Changing a nanobody against dynein light chain roadblock

The target is dynein light chain roadblock: LIVFLSCCSAEVEETLKRIQSQQGVQGIIIVNSEGIPIKTTLDNSSTVQYAGLIHQLVMKARSTVRDIDPQNDLTFLRVRSKKNEIMIAPDKDYFLIVIQNPSD

The starting binder is a nanobody, numbered sequentially along its chain: EVQLVESGGGVVQPGGSLRLSCAASGFSIRRAMLYWYRQAAGIERELIASIILGVLIDYVDSVKGRFTISRDNSENTMYLQMNSLRAEDTGLYYCATLRIRNNELVLVWGQGTLVTVSS

Structure prediction before any mutation:
């Protein structure tokens, strides 16, 4: 079983359903700053896999950006692969992860 | 501290236009989850438009083709251009953003701006 932090009002649930319903969106995961999934539209095993791997990737990307320029910080990460594109928006308190069909 | 302030509401005739502004502070709008809601008297607030990560834009059917979200990232402000307004568009318009507070997802709301469409 995945351990999720409890949330959300009906309005929050509606907003997430609307995003998931957009053409090309495969899934949405919101994780807190420690990498713990708070909300997901994917099954449990996919959520744990994405959250864990993406958290590690974001930490490495952030450190890379800061090692190159200590006054810089990572604001957005986009990973495009053969089957999907993963958009990752780190914020102070959370990471938003959106998995969508490839685009360009 | 995350805050949103709406402005630009007013009284217009049917067929008219208004542009609403949502000025944000305490976070960058560039990659945020941002929404427009409206509330007519006696009805629950309804989601009408969204822009997610600056790239995923959605509208409910009742406003598609008439309303347009846009942003000015340098002013940290989101806009809603409302054209071909109808009496049923009358209501209090809110912007909102999805945030985490105490490990819970919550919507943070502005105070709202009133739009009245009347002949």
């Amino acid at each position: 079983l995945i351990v999720f932090l409890s949330c959300c009002s009906a309005e929050v649930e509606e907003t997430l359903k609307r995003i998931q319903s957009q053409q090309g969106v495969q899934g949405i995961i919101i994780v807190n700053s420690e990498g713990i999934p708070i909300k997901t539209t994917l099954d449990n095993s996919s959520t744990v896999q994405y959250a864990g791997l993406i958290h590690q990737l974001v930490m490495k990307a952030r450190s890379t950006v800061r090692d190159i320029d200590p006054q810089n910080d990572l604001t957005f990460l986009r990973v495009r692969s053969k089957k999907n594109e993963i958009m990752i928006a780190p914020d102070k308190d959370y990471f938003l992860i959106v998995i969508q069909n490839p685009s360009d | 501290e995350v805050q949103l302030v709406e402005s630009g509401g007013g009284v217009v005739q049917p067929g008219g236009s208004l542009r609403l502004s949502c000025a944000a502070s305490g976070f960058s709008i560039r990659r945020a989850m941002l929404y427009w809601y409206r509330q007519a008297a006696g009805i629950e607030r309804e989601l009408i438009a969204s822009i997610i990560l600056g790239v995923l834009i959605d509208y409910v059917d009742s406003v598609k083709g008439r309303f347009t979200i846009s942003r000015d990232n340098s002013e940290n402000t989101m806009y809603l251009q409302m054209n071909s307004l109808r009496a049923e568009d009358t209501g209090l318009y809110y912007c909102a953003t999805l945030r985490i507070r105490n490990n819970e997802l919550v919507l943070v709301w502005g105070q709202g701006t009133l739009v009245t469409v009347s002949s």

Every structure here is computed, and every verdict on binding comes from a prediction about the interface rather than a measurement.

Is this binder improved by glycine in place of Ile100, in its CDR3 loop?

Prediction: It appears not; binding is about the same. Isoleucine rests against the target's Ile38, Asp93 and Tyr94, while glycine only grazes the last two. A salt bridge from binder Arg45 to target Glu11 also goes, but binder Leu105 gains a backbone hydrogen bond with target Cys7, which may compensate. The starting design remains the baseline.

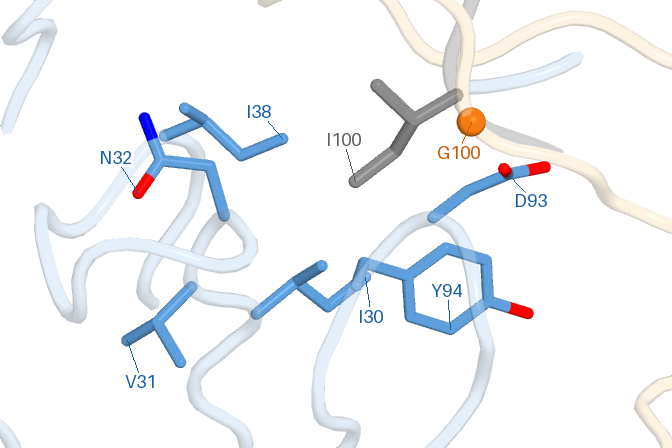
Glycine (orange) in place of Ile100 (gray), with target residues including Ile38, Asp93 and Tyr94 in blue. Each close-up shows one of several predicted models, with close polar atoms joined by dashes; the description keeps to bonds found in a majority of the models.

Does the candidate with phenylalanine in place of Leu98, in CDR3, hold the target more tightly?

Prediction: Seemingly not; its grip loosens greatly. Leucine lies against the target's Val12, on a helix. With phenylalanine the binder cannot be placed reliably, so there are no new contacts to read, though the ring may simply be too bulky. Leu98 stays.

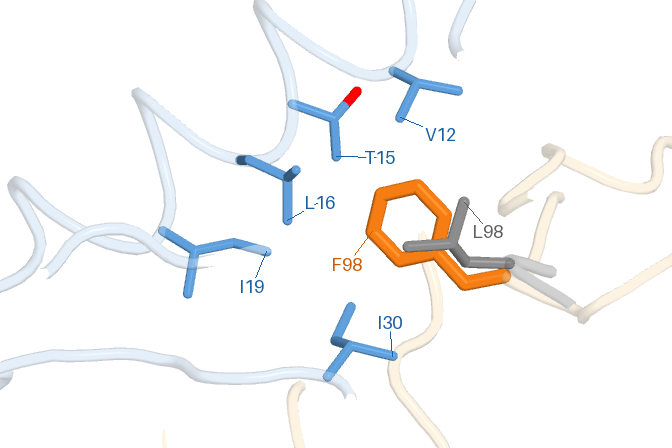
Phenylalanine in place of Leu98, with target Val12, Thr15, Leu16, Ile19 and Ile30.

Does the binder gain or lose affinity with tyrosine in place of Arg31, in CDR1?

Prediction: It gains affinity. Arginine touches the target's Phe76, and tyrosine keeps that contact while also reaching Thr75. An aromatic ring plausibly suits this target loop better than a flexible, charged chain does. Tyr31 joins the baseline.

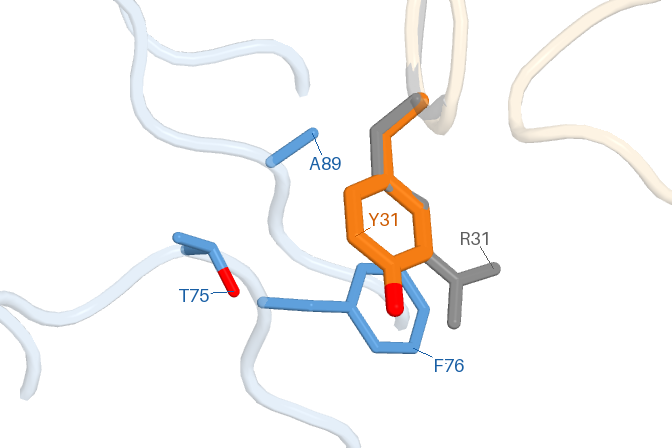
Tyrosine in place of Arg31, with target Thr75, Phe76 and Ala89.

Should we expect worse binding with alanine in place of Gly26, in CDR1?

Prediction: No, about the same as the baseline. Glycine only brushes the target's Lys92, and alanine finds no lasting partner, which suggests a position on the fringe of the interface. Binder Ile100 picks up target Asn32 without evident benefit, and Gly26 stays.

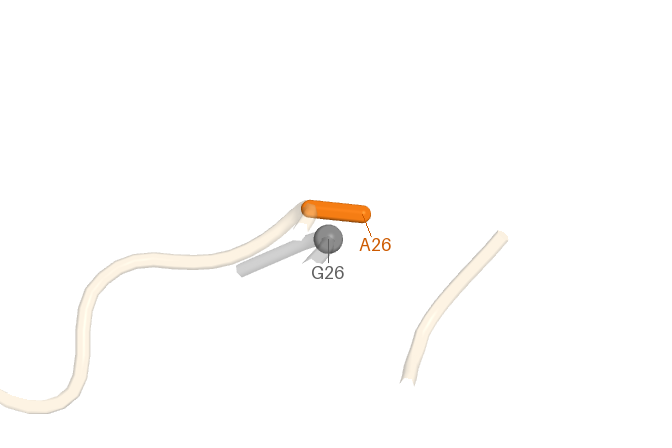
Alanine in place of Gly26, with no target residue near enough to draw.

Is binding compromised by isoleucine in place of Leu56 and asparagine in place of Asp58, both in CDR2, together with aspartate in place of Asn103 in CDR3?

Prediction: Yes, binding is compromised. Ile56 keeps the target's Val25 and adds Met87 and Gln100, while Asp103 trades contact with target Leu5 for a hydrogen bond to Tyr94. Asn58 touches target Gln22 but lacks the aspartate's salt bridge to Arg18. That lost charge pair is a reasonable suspect, although the changes cannot be judged separately. None is kept.

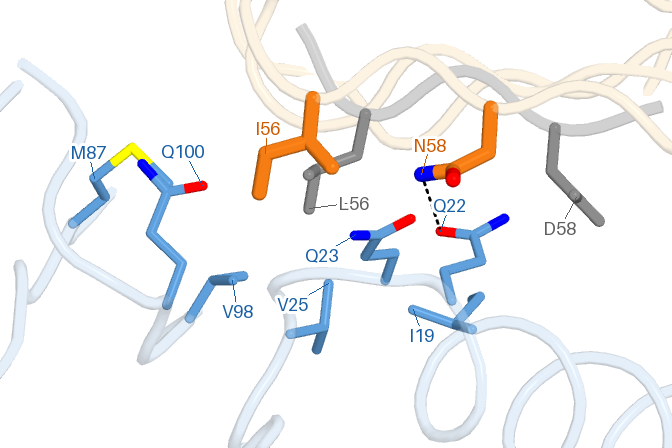
Isoleucine in place of Leu56 and asparagine in place of Asp58, with target residues including Gln22, Val25, Met87 and Gln100.

Does methionine in place of Leu56, by itself, favour binding or disfavour it?

Prediction: Neither, it seems. The side chain leaves the target's Val25 for Gln22 and Val98, and binder Leu53 gains contact with target Ala89. This looks like an even exchange between hydrophobic residues of similar size. The baseline keeps leucine.

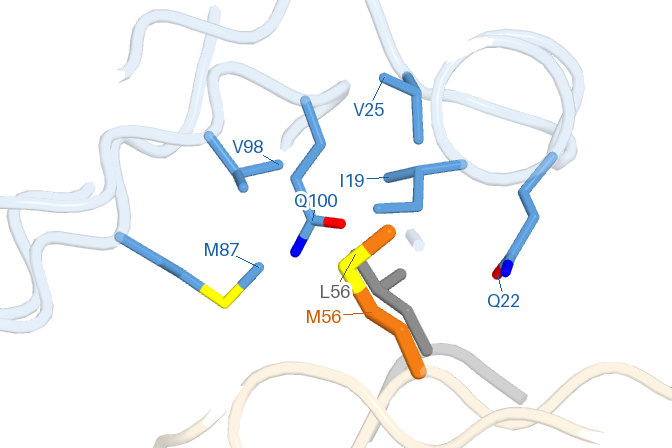
Methionine in place of Leu56, with target residues including Gln22, Val25 and Val98.

Is the binder improved by valine in place of Ile52 and methionine in place of Leu56, in CDR2, along with phenylalanine in place of Leu107 in CDR3?

Prediction: It appears so. Val52 keeps the target's Ile19, Phe107 keeps its Glu11 and Val12, and Met56 moves from target Val25 to Ile19, Gln22 and Val98. The fit along the target helix may be closer, but no single change can take the credit, and methionine alone makes no difference. All three enter the baseline.

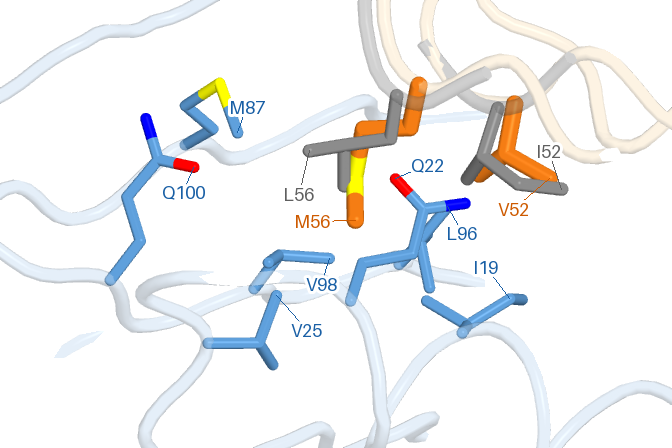
Methionine in place of Leu56 and valine in place of Ile52, with target residues including Ile19, Gln22 and Val98.

Does the candidate with leucine in place of Ile100 hold on more tightly?

Prediction: Seemingly yes. Both isomers meet the target's Asn32, Ile38, Asp93 and Tyr94, but nearby binder Leu98 now makes a backbone hydrogen bond to Tyr94. Leucine branches farther from the main chain, which may let CDR3 settle more comfortably. Since glycine does as well as isoleucine, shape seems to matter more than bulk. Leu100 is carried forward.

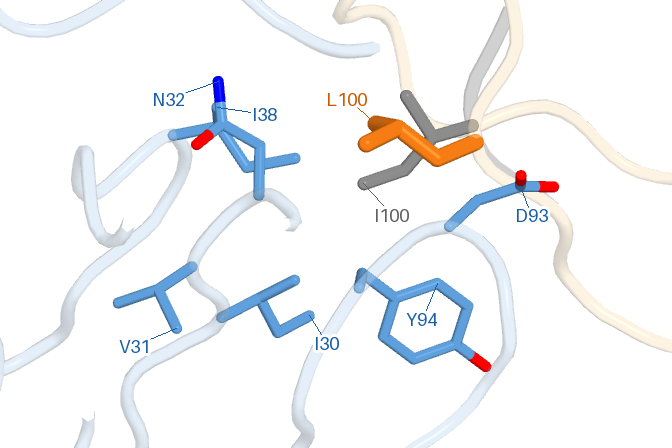
Leucine in place of Ile100, with target residues including Asn32, Ile38, Asp93 and Tyr94.

Is affinity gained or lost with tryptophan in place of Leu100?

Prediction: It is lost. Tryptophan still meets the target's Ile38, Asp93 and Tyr94 but gives up Asn32, and binder Asn103 loses its hydrogen bond to that same residue. The large ring probably nudges the loop out of position. Leu100 stays.

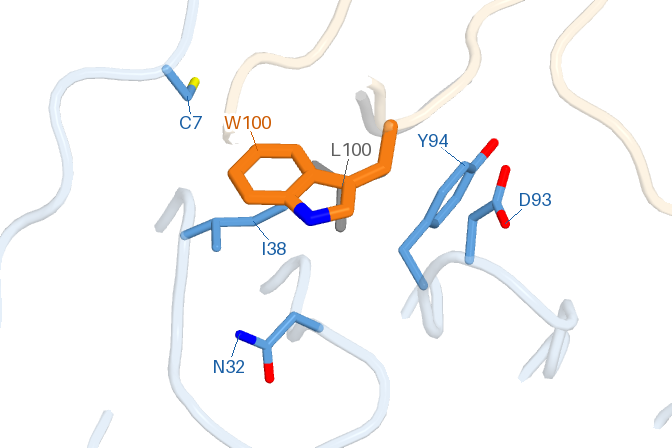
Tryptophan in place of Leu100, with target Cys7, Asn32, Ile38, Asp93 and Tyr94.

Should the candidate with leucine back in place of Met56 bind worse than the baseline?

Prediction: No, about the same. Leucine returns to the target's Val25 and releases Ile19, Gln22 and Val98. The two residues again look interchangeable, so the earlier combined gain probably owes more to Val52, Phe107 or both. Met56 remains.

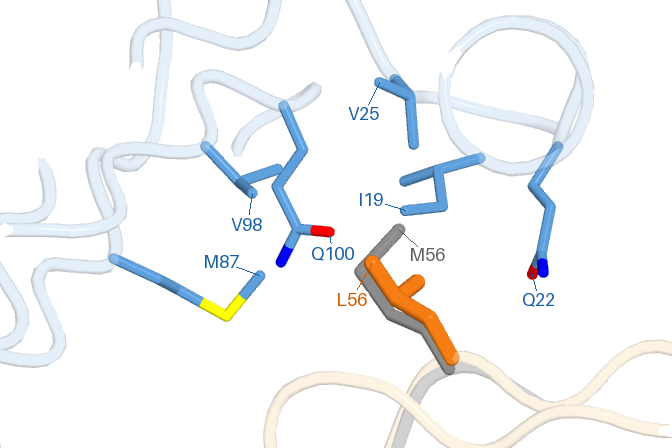
Leucine in place of Met56, with target residues including Ile19, Gln22, Val25 and Val98.

Do alanine in place of Tyr31, asparagine in place of Asp58 and tyrosine in place of Leu100 together compromise binding?

Prediction: Yes, severely. Ala31 touches the target's Ala89 instead of Thr75 and Phe76, and Asn58 offers target Arg18 a hydrogen bond where aspartate forms a salt bridge. Tyr100 keeps leucine's partners, but binder Asn103 loses its hydrogen bond to target Asn32, as it does with tryptophan. Any of these could contribute, and the baseline stands.

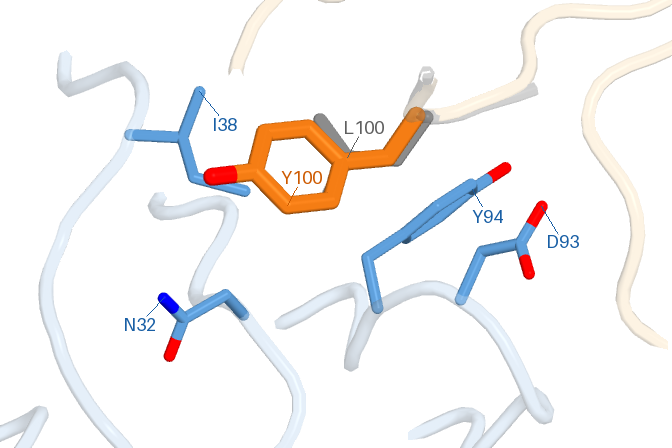
Tyrosine in place of Leu100, with target Asn32, Ile38, Asp93 and Tyr94.

Does phenylalanine in place of Tyr31 favour binding or disfavour it?

Prediction: Neither, it seems. Both rings lie against the target's Thr75 and Phe76. As only the hydroxyl is removed, the advantage over arginine probably comes from the ring itself. Tyr31 stays.

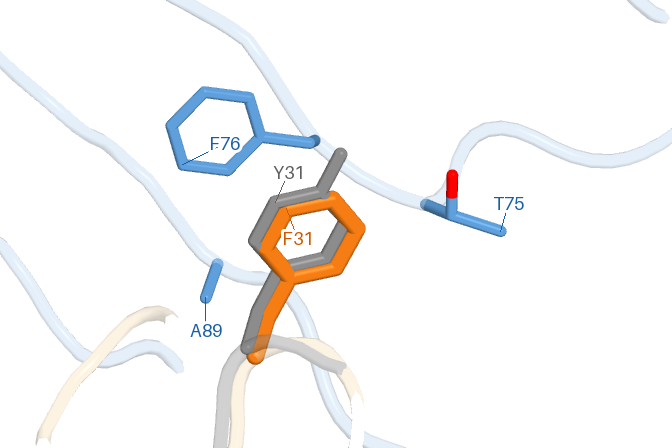
Phenylalanine in place of Tyr31, with target Thr75, Phe76 and Ala89.

Is the binder improved by isoleucine in place of Leu105, in CDR3?

Prediction: It appears not; binding is much the same. Isoleucine preserves the backbone hydrogen bond with target Cys7 and the contacts with Cys8, Val12 and Ile30, and extends to Ile38 and Lys39. However, binder Leu98 loses its backbone hydrogen bond to target Tyr94, perhaps cancelling the benefit. Leu105 is retained.

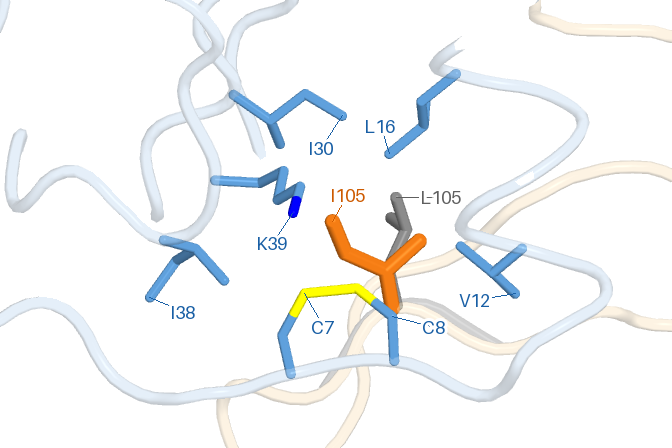
Isoleucine in place of Leu105, with target residues including Cys7, Cys8, Val12, Ile30 and Ile38.

Does methionine in place of Glu104, in CDR3, give a tighter hold on the target?

Prediction: Seemingly not; the grip stays similar. Either side chain leans on the target's Cys7, which suggests that this contact does not depend on a negative charge. The baseline keeps Glu104.

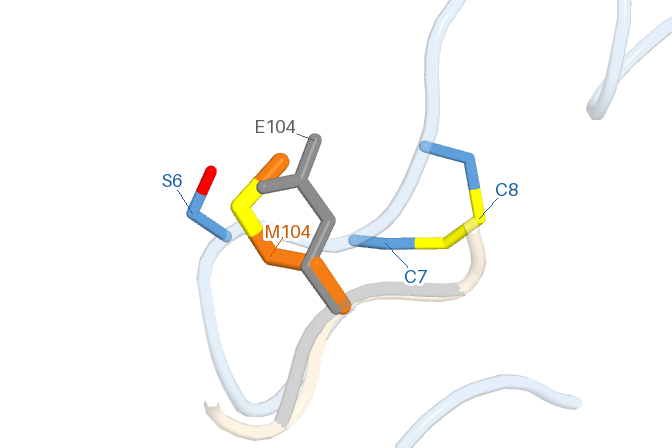
Methionine in place of Glu104, with target Ser6, Cys7 and Cys8.

Does the candidate with lysine in place of Arg99, in CDR3, gain or lose affinity?

Prediction: Neither; affinity is conserved. Arginine forms salt bridges with the target's Asp91 and Asp93, whereas lysine pairs only with Asp91. A positive charge beside this acidic loop may be enough, with the Asp93 bridge adding little. Arg99 stays.

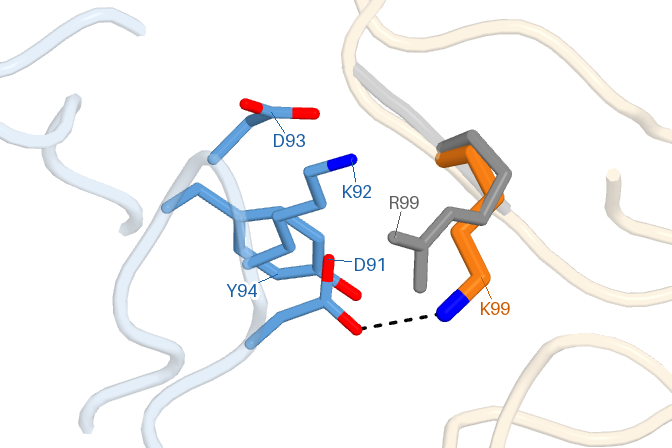
Lysine in place of Arg99, with target Asp91, Lys92, Asp93 and Tyr94.

Should we expect worse binding with proline in place of Tyr35, at the end of CDR1?

Prediction: No, it should bind better. Tyrosine presses on the target's Thr15 and hydrogen bonds to it, while proline hardly reaches it. Binder Met33 now meets Thr15, and framework Tyr37 rests on target Glu11 and hydrogen bonds to its backbone. Removing the large ring may let these neighbours sit closer to the helix, outweighing contacts lost elsewhere. Pro35 joins the baseline.

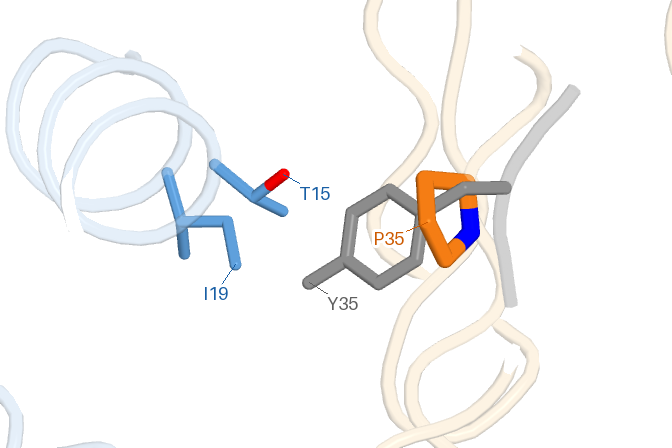
Proline in place of Tyr35, with target Thr15 and Ile19.

Is binding compromised by leucine in place of Val52, tyrosine in place of Leu105 and arginine in place of Phe107?

Prediction: Yes, greatly. In the baseline, Val52 meets target Ile19, and Phe107 covers target Glu11, Val12 and Thr15. Leu105 sits among target Cys8, Ile30 and Ile38, its backbone bonded to Cys7 and Ser9. The candidate yields no trustworthy arrangement, so we can only guess that added bulk and charge disturb these largely hydrophobic contacts. None of the changes is kept.

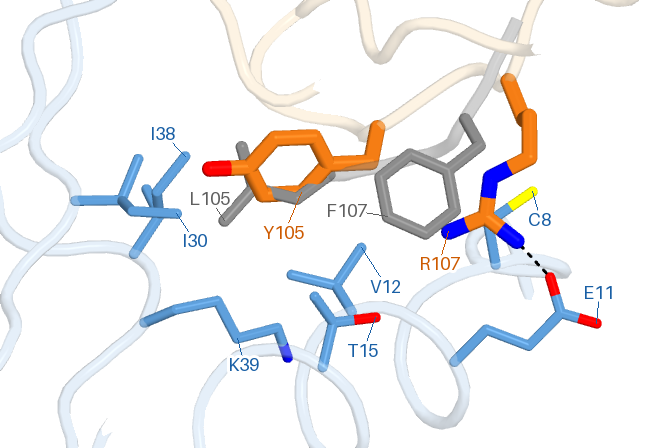
Tyrosine in place of Leu105 and arginine in place of Phe107, with target residues including Glu11, Val12, Ile30 and Ile38.

Does glutamate in place of Phe107 favour binding or disfavour it?

Prediction: It disfavours it. Glutamate still touches the target's Glu11 and Val12 and even hydrogen bonds to Thr15. Yet a negative charge is probably unwelcome beside acidic Glu11 and nonpolar Val12. Binder Met33 also loses target Leu96, and binder Tyr37 loses its hydrogen bond to target Glu14. Phe107 stays.

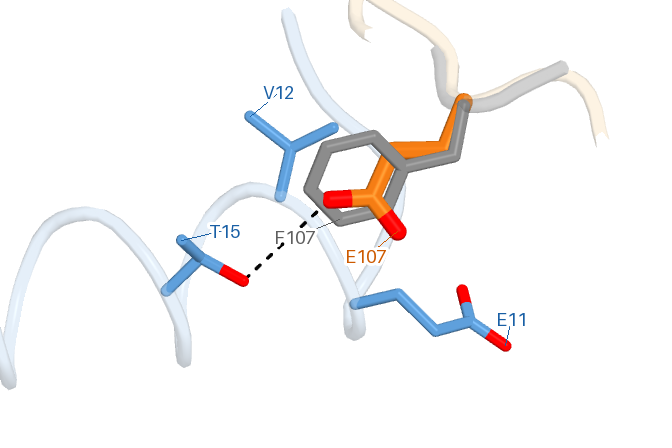
Glutamate in place of Phe107, with target Glu11, Val12 and Thr15.

The best design overall carries Tyr31, Pro35, Val52, Met56, Leu100 and Phe107, and is predicted to bind far better than the start: EVQLVESGGGVVQPGGSLRLSCAASGFSIRYAMLPWYRQAAGIERELIASIVLGVMIDYVDSVKGRFTISRDNSENTMYLQMNSLRAEDTGLYYCATLRLRNNELVFVWGQGTLVTVSS

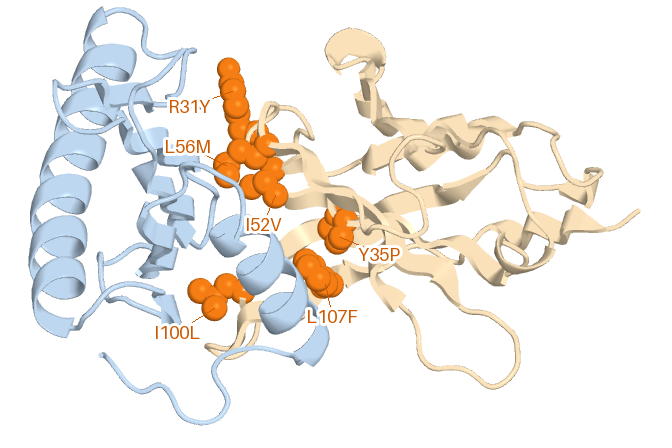
The whole final complex, with the target pale blue, the binder pale orange and the side chains that differ from the start as orange spheres.

What, then, does this target want from a binder? The predictions favour a mostly hydrophobic face. Binder Met33, Val52, Leu98 and Phe107 cover the target helix from Glu11 to Ile19, while Leu53, Met56 and Leu105 reach nonpolar residues on the target's strands. Around them, the favoured design pairs its Asp58 with target Arg18 and its Arg99 with target Asp91, and makes hydrogen bonds through Tyr37 and the CDR3 backbone.

The clearest predicted preferences in the binder are an aromatic ring at 31, leucine at 100 and proline over tyrosine at 35. There is latitude for leucine or methionine at 56, arginine or lysine at 99, glutamate or methionine at 104, and leucine or isoleucine at 105. The predictions argue against phenylalanine at 98, tryptophan at 100 and glutamate at 107. Less certainly, because these changes appear only in combinations, they also discourage removing the charge at 58, or putting tyrosine at 105 and arginine at 107.